Point mutations in a nanobody against an electron transfer flavoprotein domain

The target is an electron transfer flavoprotein alpha/beta-subunit N-terminal domain-containing protein from Actinomycetota.

Target sequence: MKTCYVLAITSSSAFLEIETVSNVARTLKILHDIAGGQEFIVAVAPANEPQLRQTLASSTAQITIIGVDPTNASALHLALKSHFNGADAVLIVDASYGLVSKEQILRTLDSLSANIDAVRPVLPFTETLKIIEKDSVVKATLDRTTVKRVSTPELIRVSAIADSKSDQGWFLPLKSAARTLQIESDSKITRINSDRDIALSALLLQ

Starting nanobody, numbered sequentially along the chain: QVQLVESGGGLVQPGRSLRLSCAASGYTGSFYYMAWYRQAPGKQRELVASIFRSGNTNYADSVKGRFTISRDNGKNTVYLQMNSLKPEDTAVYYCNVEADDYWGQGTQVTVSS

A model of the two together, with the target as the first chain:
């Protein structure tokens, strides 16, 4: 199974550092190892591309940078189409998950089978969740068994990518008939959004 | 500690076959990913073939149709069946598991008349 590897720079938090190593550098190293020396794609919104290029100036990885906001699924798909090069699947890592592990990415890749079109690591919510309206008015308690924390990566069979907007996609639009598999994410693998998340992440690296 | 031991290399004539083996010790469980790399003199190490625990495989274009990767999950052993060998296949062949985490010492394959 030929796989197209993509690192998605979804926010400037990808440039934050855990113990002097940026989330971009951590996630890039893991993809470099998994790609086995093959070229892979880094998707970044144009506003963040200069910082990405500065961060990667000393890297020996074979990468292609594409200037696209990877949080826009249709735009990302259009930008990636010409880079699939006959790949059977696309694996997308969110670089803001600085603690993503090689084990989780390999387990995600290992979980794609003939009857599955997408593999997605998730975590349950254990907290009580409230739906809040304007003016801080509580509308309802959300049934937490119907929602999951998104983790990384997402693995999608190229044949299952939709040509149009889809509510079923995470990074890429997904055909409505696509068969998805959720796998358990390591609880340490959470999206880093702030300096507080960095301090916590440094403790979790131990 | 995980140790990887390659075997099955040697000197063969063009058109002949070899079977490489790599046995892992010091690991409990089954590796998600096992691979064969090779490095010819003066060249960079390149991926030859890889196999996931699920049986999903990938091959370099230069060996596709001639080489077959397989694994025994119960023994943590990966194999490379190399058929129709060419002088260009001459290299040190390395076993790799968990994508760069563990490497063997390598086994020499020489294809020469």
């Amino acid at each position: 199974m030929k796989t197209c590897y993509v690192l998605a720079i979804t926010s400037s938090s990808a440039f934050l550092e855990i113990e002097t190593v940026s989330n971009v550098a951590r996630t890039l190293k893991i993809l470099h190892d998994i790609a086995g020396g093959q070229e892979f794609i880094v998707a970044v919104a144009p506003a963040n591309e200069p910082q990405l290029r500065q961060t990667l100036a000393s890297s020996t990885a074979q990468i292609t940078i594409i200037g696209v906001d990877p949080t826009n699924a249709s735009a990302l798909h259009l930008a990636l189409k010409s880079h699939f090069n006959g790949a059977d699947a696309v694996l997308i890592v969110d670089a803001s998950y600085g603690l993503v592990s090689k084990e989780q990415i390999l387990r995600t890749l290992d979980s794609l089978s003939a009857n599955i079109d997408a593999v997605r690591p998730v975590l349950p919510f254990t907290e009580t969740l409230k739906i809040i309206e304007k003016d801080s008015v509580v509308k309802a308690t959300l049934d937490r068994t119907t929602v999951k924390r998104v983790s990384t990566p997402e693995l999608i069979r190229v044949s299952a990518i939709a040509d149009s907007k889809s509510d079923q996609g995470w990074f890429l639009p997904l055909k409505s008939a696509a068969r998805t598999l959720q796998i358990e994410s390591d609880s340490k693998i959470t999206r880093i959004n702030s300096d507080r998340d960095i301090a916590l992440s440094a403790l979790l690296l131990q | 500690q995980v140790q990887l031991v390659e075997s099955g290399g040697g000197l063969v004539q063009p058109g002949r076959s070899l079977r490489l083996s790599c046995a892992a010790s010091g690991y409990t469980g089954s590796f998600y990913y096992m691979a064969w790399y090779r490095q010819a003199p003066g060249k960079q190490r390149e991926l030859v073939a890889s196999i996931f625990r699920s049986g999903n495989t990938n091959y370099a274009d230069s060996v596709k149709g001639r080489f077959t990767i397989s694994r025994d999950n119960g023994k943590n052993t990966v194999y490379l069946q190399m058929n129709s060998l060419k002088p260009e296949d001459t290299a040190v062949y390395y076993c790799n598991v968990e994508a760069d985490d563990y490497w063997g010492q390598g086994t020499q394959v020489t294809v020469s008349s």

All structures and binding outcomes here were predicted computationally, and none was measured in an experiment.

The first mutant, Y32F in the nanobody's CDR1, underperformed the starting design in silico. The tyrosine had hydrogen-bonded to target E103 and rested against E103, R107 and D110. Phenylalanine lacks the hydroxyl, which may have helped a ring suit this charged surface, but the mutant had no reliable pose to check that against.

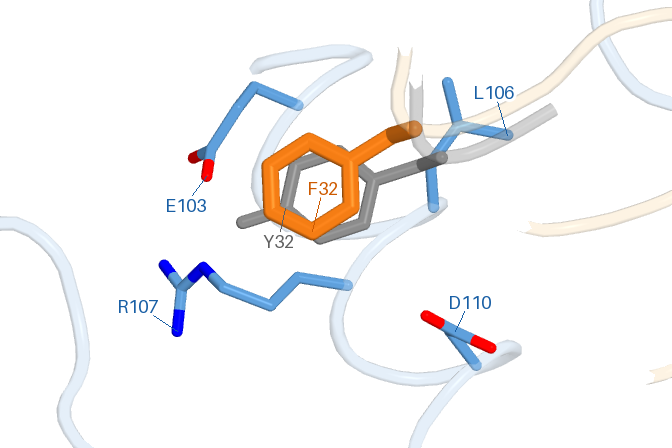
Y32F beside target E103, L106, R107 and D110, with the old side chain in gray, the new one in orange and target residues in blue. Here and below, any dashes link polar atoms that lie close in one sampled model; a bond that most other predictions lack is treated as absent in the text.

A99Y, in CDR3, had a strongly negative predicted effect. The alanine had nestled against target I34, K102 and L106, with its backbone hydrogen-bonded to K102. No convincing complex emerged for the mutant, plausibly because a tyrosine was too large for that space.

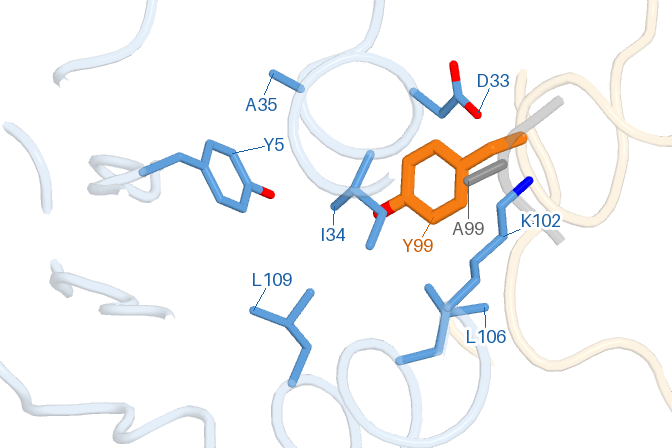
A99Y among target residues including I34, K102 and L106.

Y32I was superior by the score and became the incumbent, the best design so far. Isoleucine gave up the hydrogen bond to target E103 but still touched E103, R107 and D110, and added L106. That hydrophobic contact may have offset the loss, along with the loss of nanobody R53's backbone hydrogen bond to target D110 and nanobody D100's salt bridge to target K29.

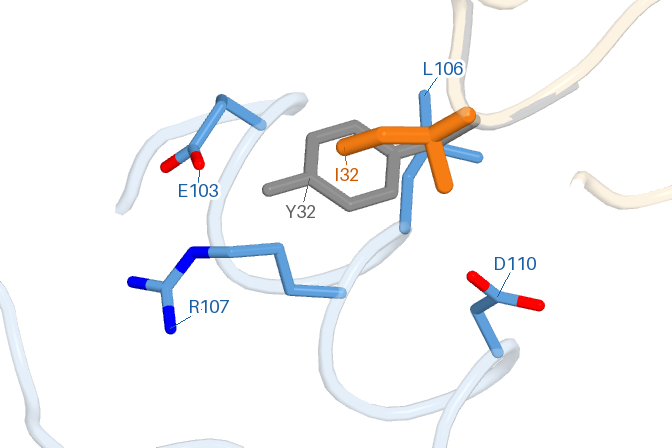
Y32I with target E103, L106, R107 and D110.

With T57G in CDR2, the predicted effect was neutral, and the incumbent stayed. The threonine had made a backbone-to-backbone hydrogen bond with target M1, whereas glycine held no lasting contact. That bond apparently contributed little.

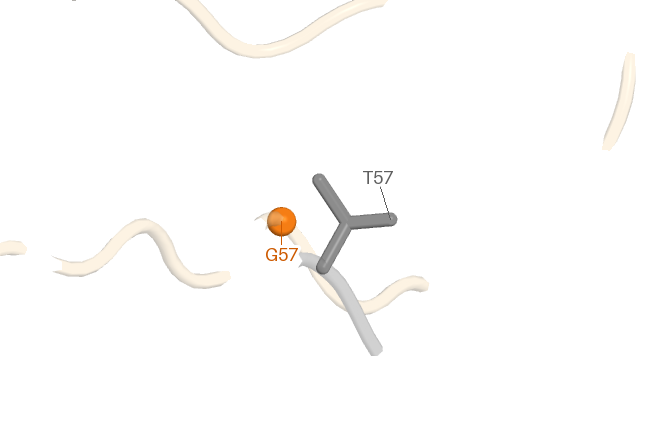
T57G, with no target residue near enough to be drawn.

E98L, in CDR3, was inferior by the score. The glutamate had lain against target L106, but leucine only grazed L106 and K102, and nanobody D101 lost its packing and salt bridge with K102. The mutation may have disturbed the loop without gaining useful hydrophobic contact.

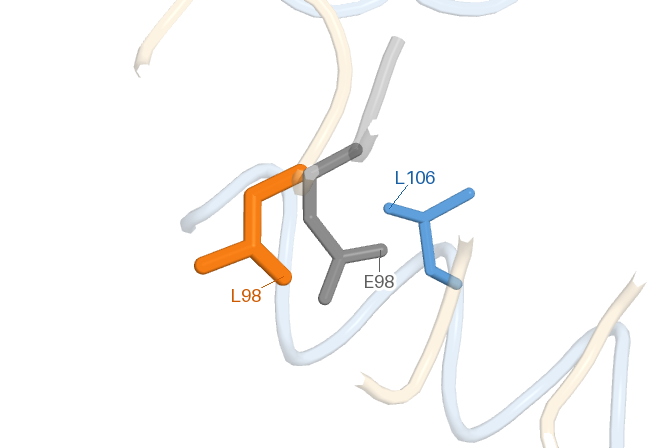
E98L next to target L106.

The CDR2 mutant S54N outperformed the incumbent in silico and replaced it. Serine had hydrogen-bonded to target D110 through both backbone and side chain. Asparagine kept the backbone bond, packed against D110 and hydrogen-bonded to the target backbone at D110 and L112. Its longer amide probably suited these groups at the helix end. The R53 backbone bond and D100 salt bridge also returned, although nanobody D101 stopped packing on target K102.

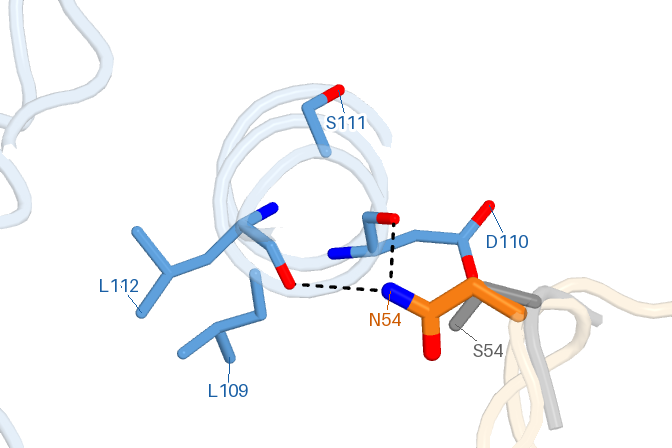
S54N with target L109, D110, S111 and L112.

For N58D, also in CDR2, the predicted effect was negative. Asparagine had only brushed target M1, K2 and Q38. Aspartate settled against M1 but formed no salt bridge with K2, so its charge may have gone uncompensated. Nanobody A99 also lost its packing against target K102.

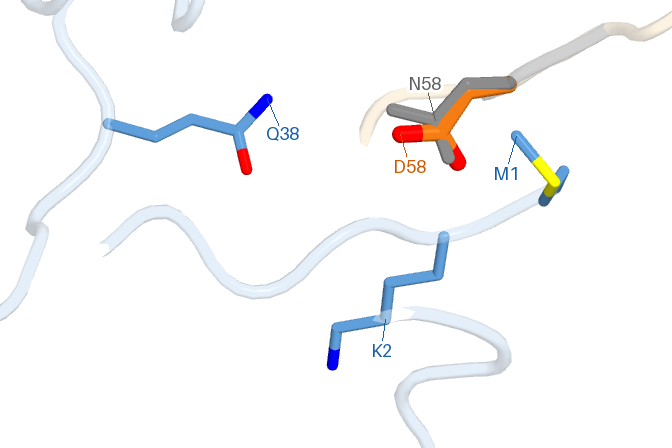
N58D near target M1, K2 and Q38.

E98L, tried again on the Y32I/S54N incumbent, underperformed in silico. Leucine once more swapped the glutamate's packing on target L106 for glancing contact with L106 and K102. This time it was nanobody A99 that stopped packing against K102, again suggesting a shift in CDR3.

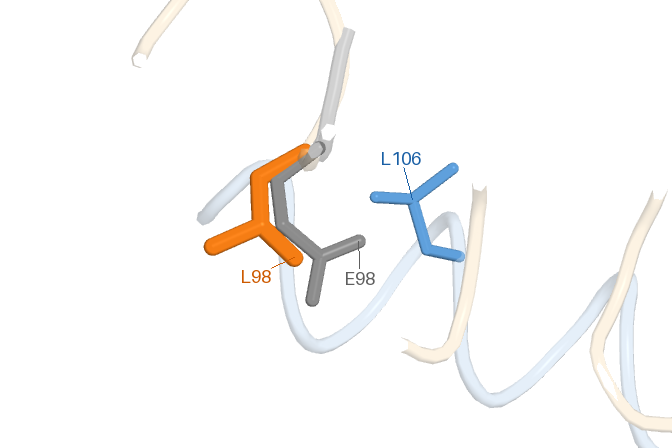
E98L beside target L106.

F52L, in CDR2, was level with the incumbent by the score and was not kept. Phenylalanine had spanned target L106, L109 and D110, while leucine reached only L109. A sizeable hydrophobic side chain on L109 seemed to be enough.

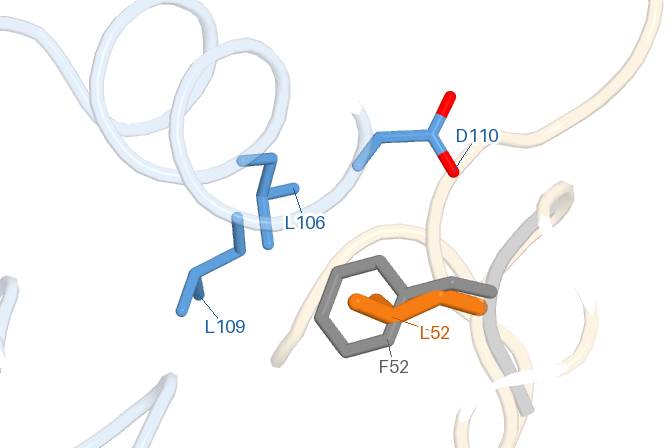
F52L with target L106, L109 and D110.

The predicted effect of E98F was negative. Phenylalanine lay against target L106 just as glutamate had, but nanobody A99 lost its packing on target K102, and nanobody D100 was no longer near target K29 or the like-charged D33. As with leucine, a hydrophobic replacement appeared to unsettle its CDR3 neighbors.

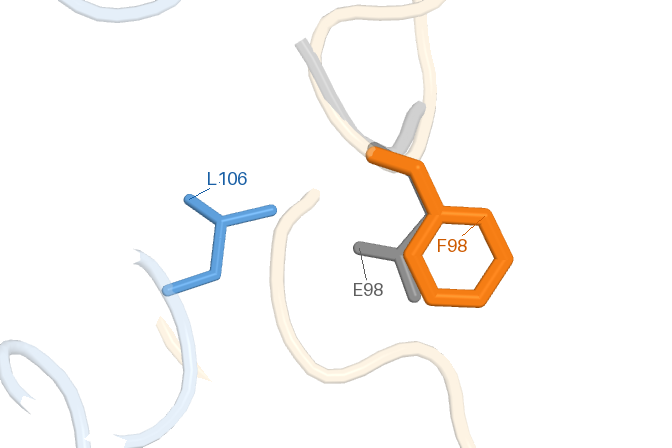
E98F alongside target L106.

N58Y proved superior by the score, making Y32I/S54N/N58Y the incumbent. Where asparagine had skimmed target M1, K2 and Q38, tyrosine packed against K2 and Q38. Its broad ring likely offered a good surface for the aliphatic portions of those long polar side chains.

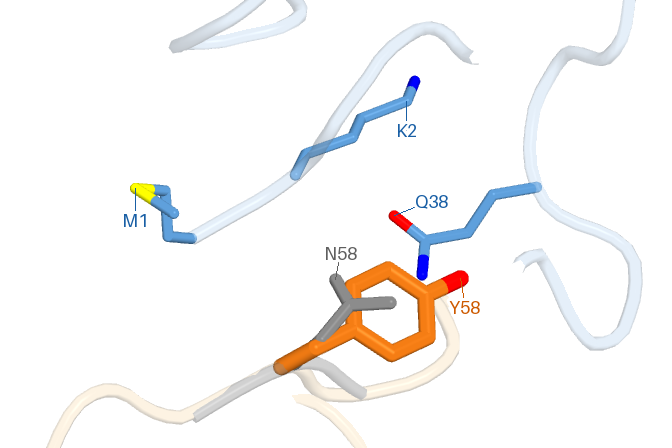
N58Y with target M1, K2 and Q38.

E98N made no appreciable difference in silico, so the glutamate stayed. Asparagine preserved the packing on target L106. Together with the leucine and phenylalanine mutants, this suggested that the position preferred a polar residue but did not need a charge.

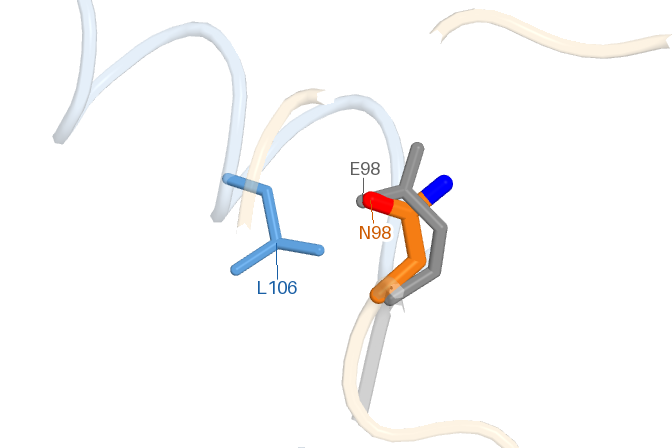
E98N near target L106.

In CDR2, R53Y had a neutral predicted effect and was set aside. Tyrosine lost the arginine's salt bridge with target D110 but retained the backbone hydrogen bond to it. The salt bridge thus seemed dispensable, as solvent-exposed ones often are.

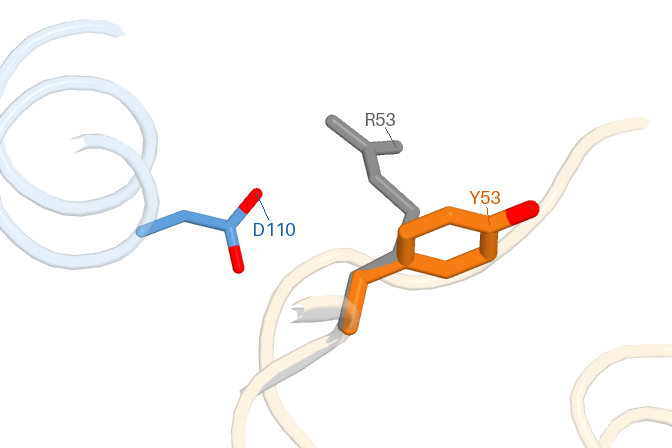
R53Y with target D110.

F52S was far inferior by the score. The phenylalanine had covered target L106, L109 and D110, and with serine the nanobody could not be placed with any certainty. Since leucine had been tolerated, the likely cause was the loss of hydrophobic bulk rather than of the ring itself.

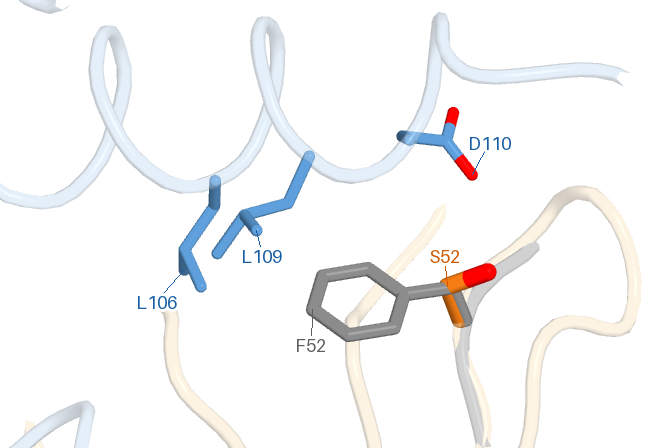
F52S laid onto the earlier design's pose, with target L106, L109 and D110.

The CDR3 mutant D101T matched the incumbent in silico and was not carried forward. By this stage the aspartate made only marginal contact with target K102. Threonine formed a hydrogen bond to that lysine, but the new contact brought no evident benefit.

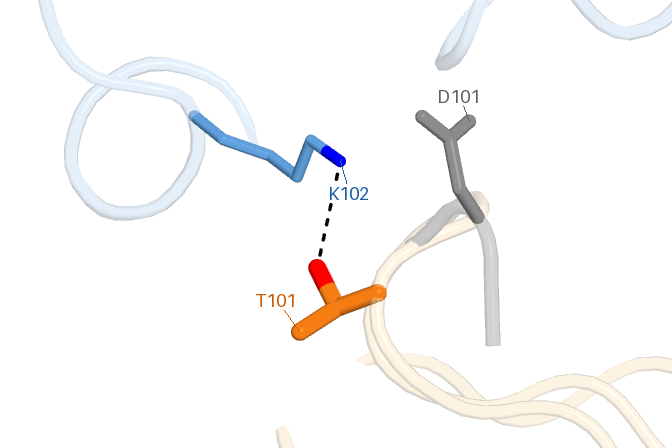
D101T beside target K102, with the old binder laid onto the new pose.

N56L, in CDR2, underperformed by a wide margin in silico. Asparagine had hydrogen-bonded to the backbone of target L112, which a leucine side chain cannot do. Leucine leaned on target M1 instead, and nanobody Y58 lost contact with target K2. The amide was probably helping to anchor this loop.

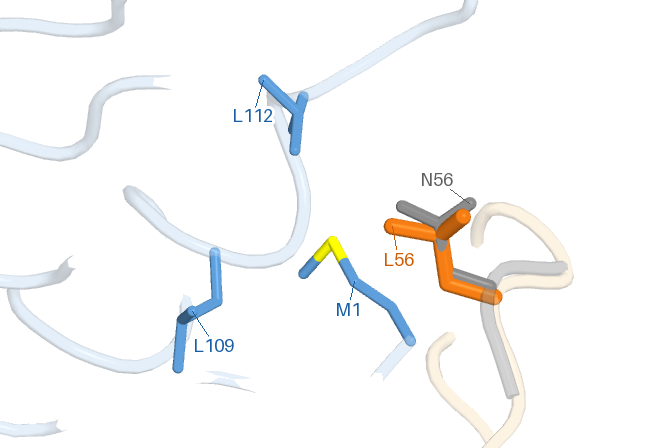
N56L among target M1, L109 and L112.

The reversion I32Y was on par with the incumbent by the score, so isoleucine remained. It had been touching target L106 and D110. Tyrosine kept those contacts, added E103 and R107, and restored the hydrogen bond to E103. Isoleucine's earlier advantage therefore did not hold alongside N54 and Y58, and the contacts did not clearly explain why.

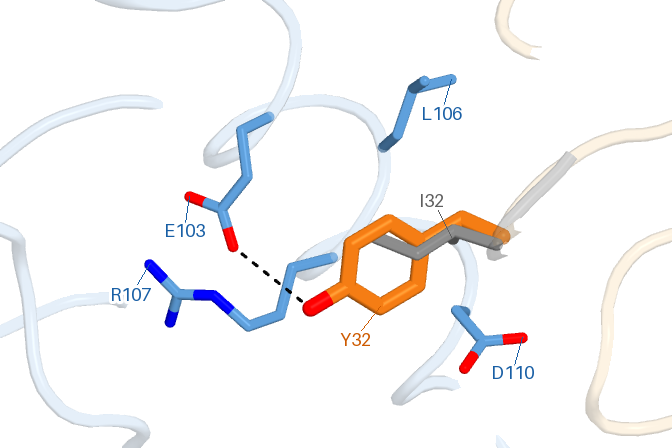
I32Y with target E103, L106, R107 and D110.

Y58H had a negative predicted effect. Histidine still packed on target K2 but traded the tyrosine's packing on Q38 for a hydrogen bond, while nanobody framework residue Y37 gained contact with target G36. The larger ring's coverage was apparently worth more than these additions.

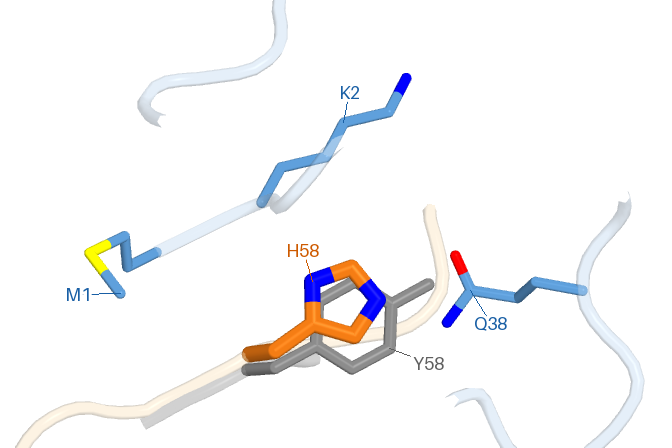
Y58H near target M1, K2 and Q38.

The best design overall was Y32I/S54N/N58Y, which far outperformed the starting nanobody in silico and had a confidently predicted interface.

Final sequence: QVQLVESGGGLVQPGRSLRLSCAASGYTGSFIYMAWYRQAPGKQRELVASIFRNGNTYYADSVKGRFTISRDNGKNTVYLQMNSLKPEDTAVYYCNVEADDYWGQGTQVTVSS

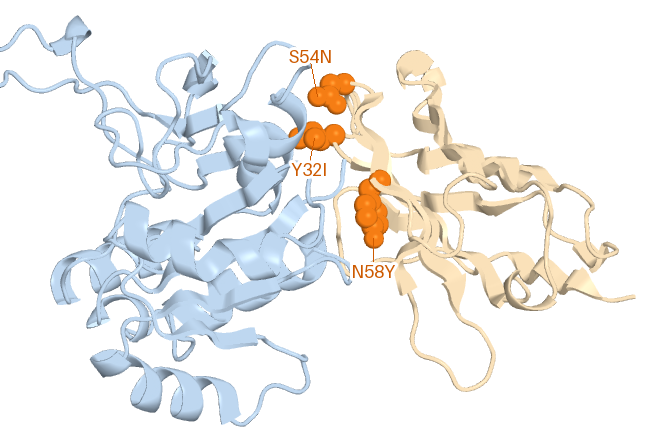
The whole final complex, with the target in pale blue, the nanobody in pale orange and the side chains that differ from the start as orange spheres.

The predictions favored a binder that covered the target helix at L106, L109 and D110 and hydrogen-bonded to the backbone at its end. On the nanobody, that meant a large hydrophobic residue at 52, either phenylalanine or leucine, and asparagines at 54 and 56 to reach the backbone of target D110 and L112. They also favored tyrosine at 58 against target K2 and Q38, a small alanine at 99 beside target I34 and K102, and a polar residue at 98. Position 32 accepted isoleucine or tyrosine, while the tested replacements at 53, 57 and 101 mattered little.

The largest predicted penalties came from serine at 52, leucine at 56 and tyrosine at 99. The predictions also advised against phenylalanine at 32, leucine or phenylalanine at 98, and aspartate or histidine at 58.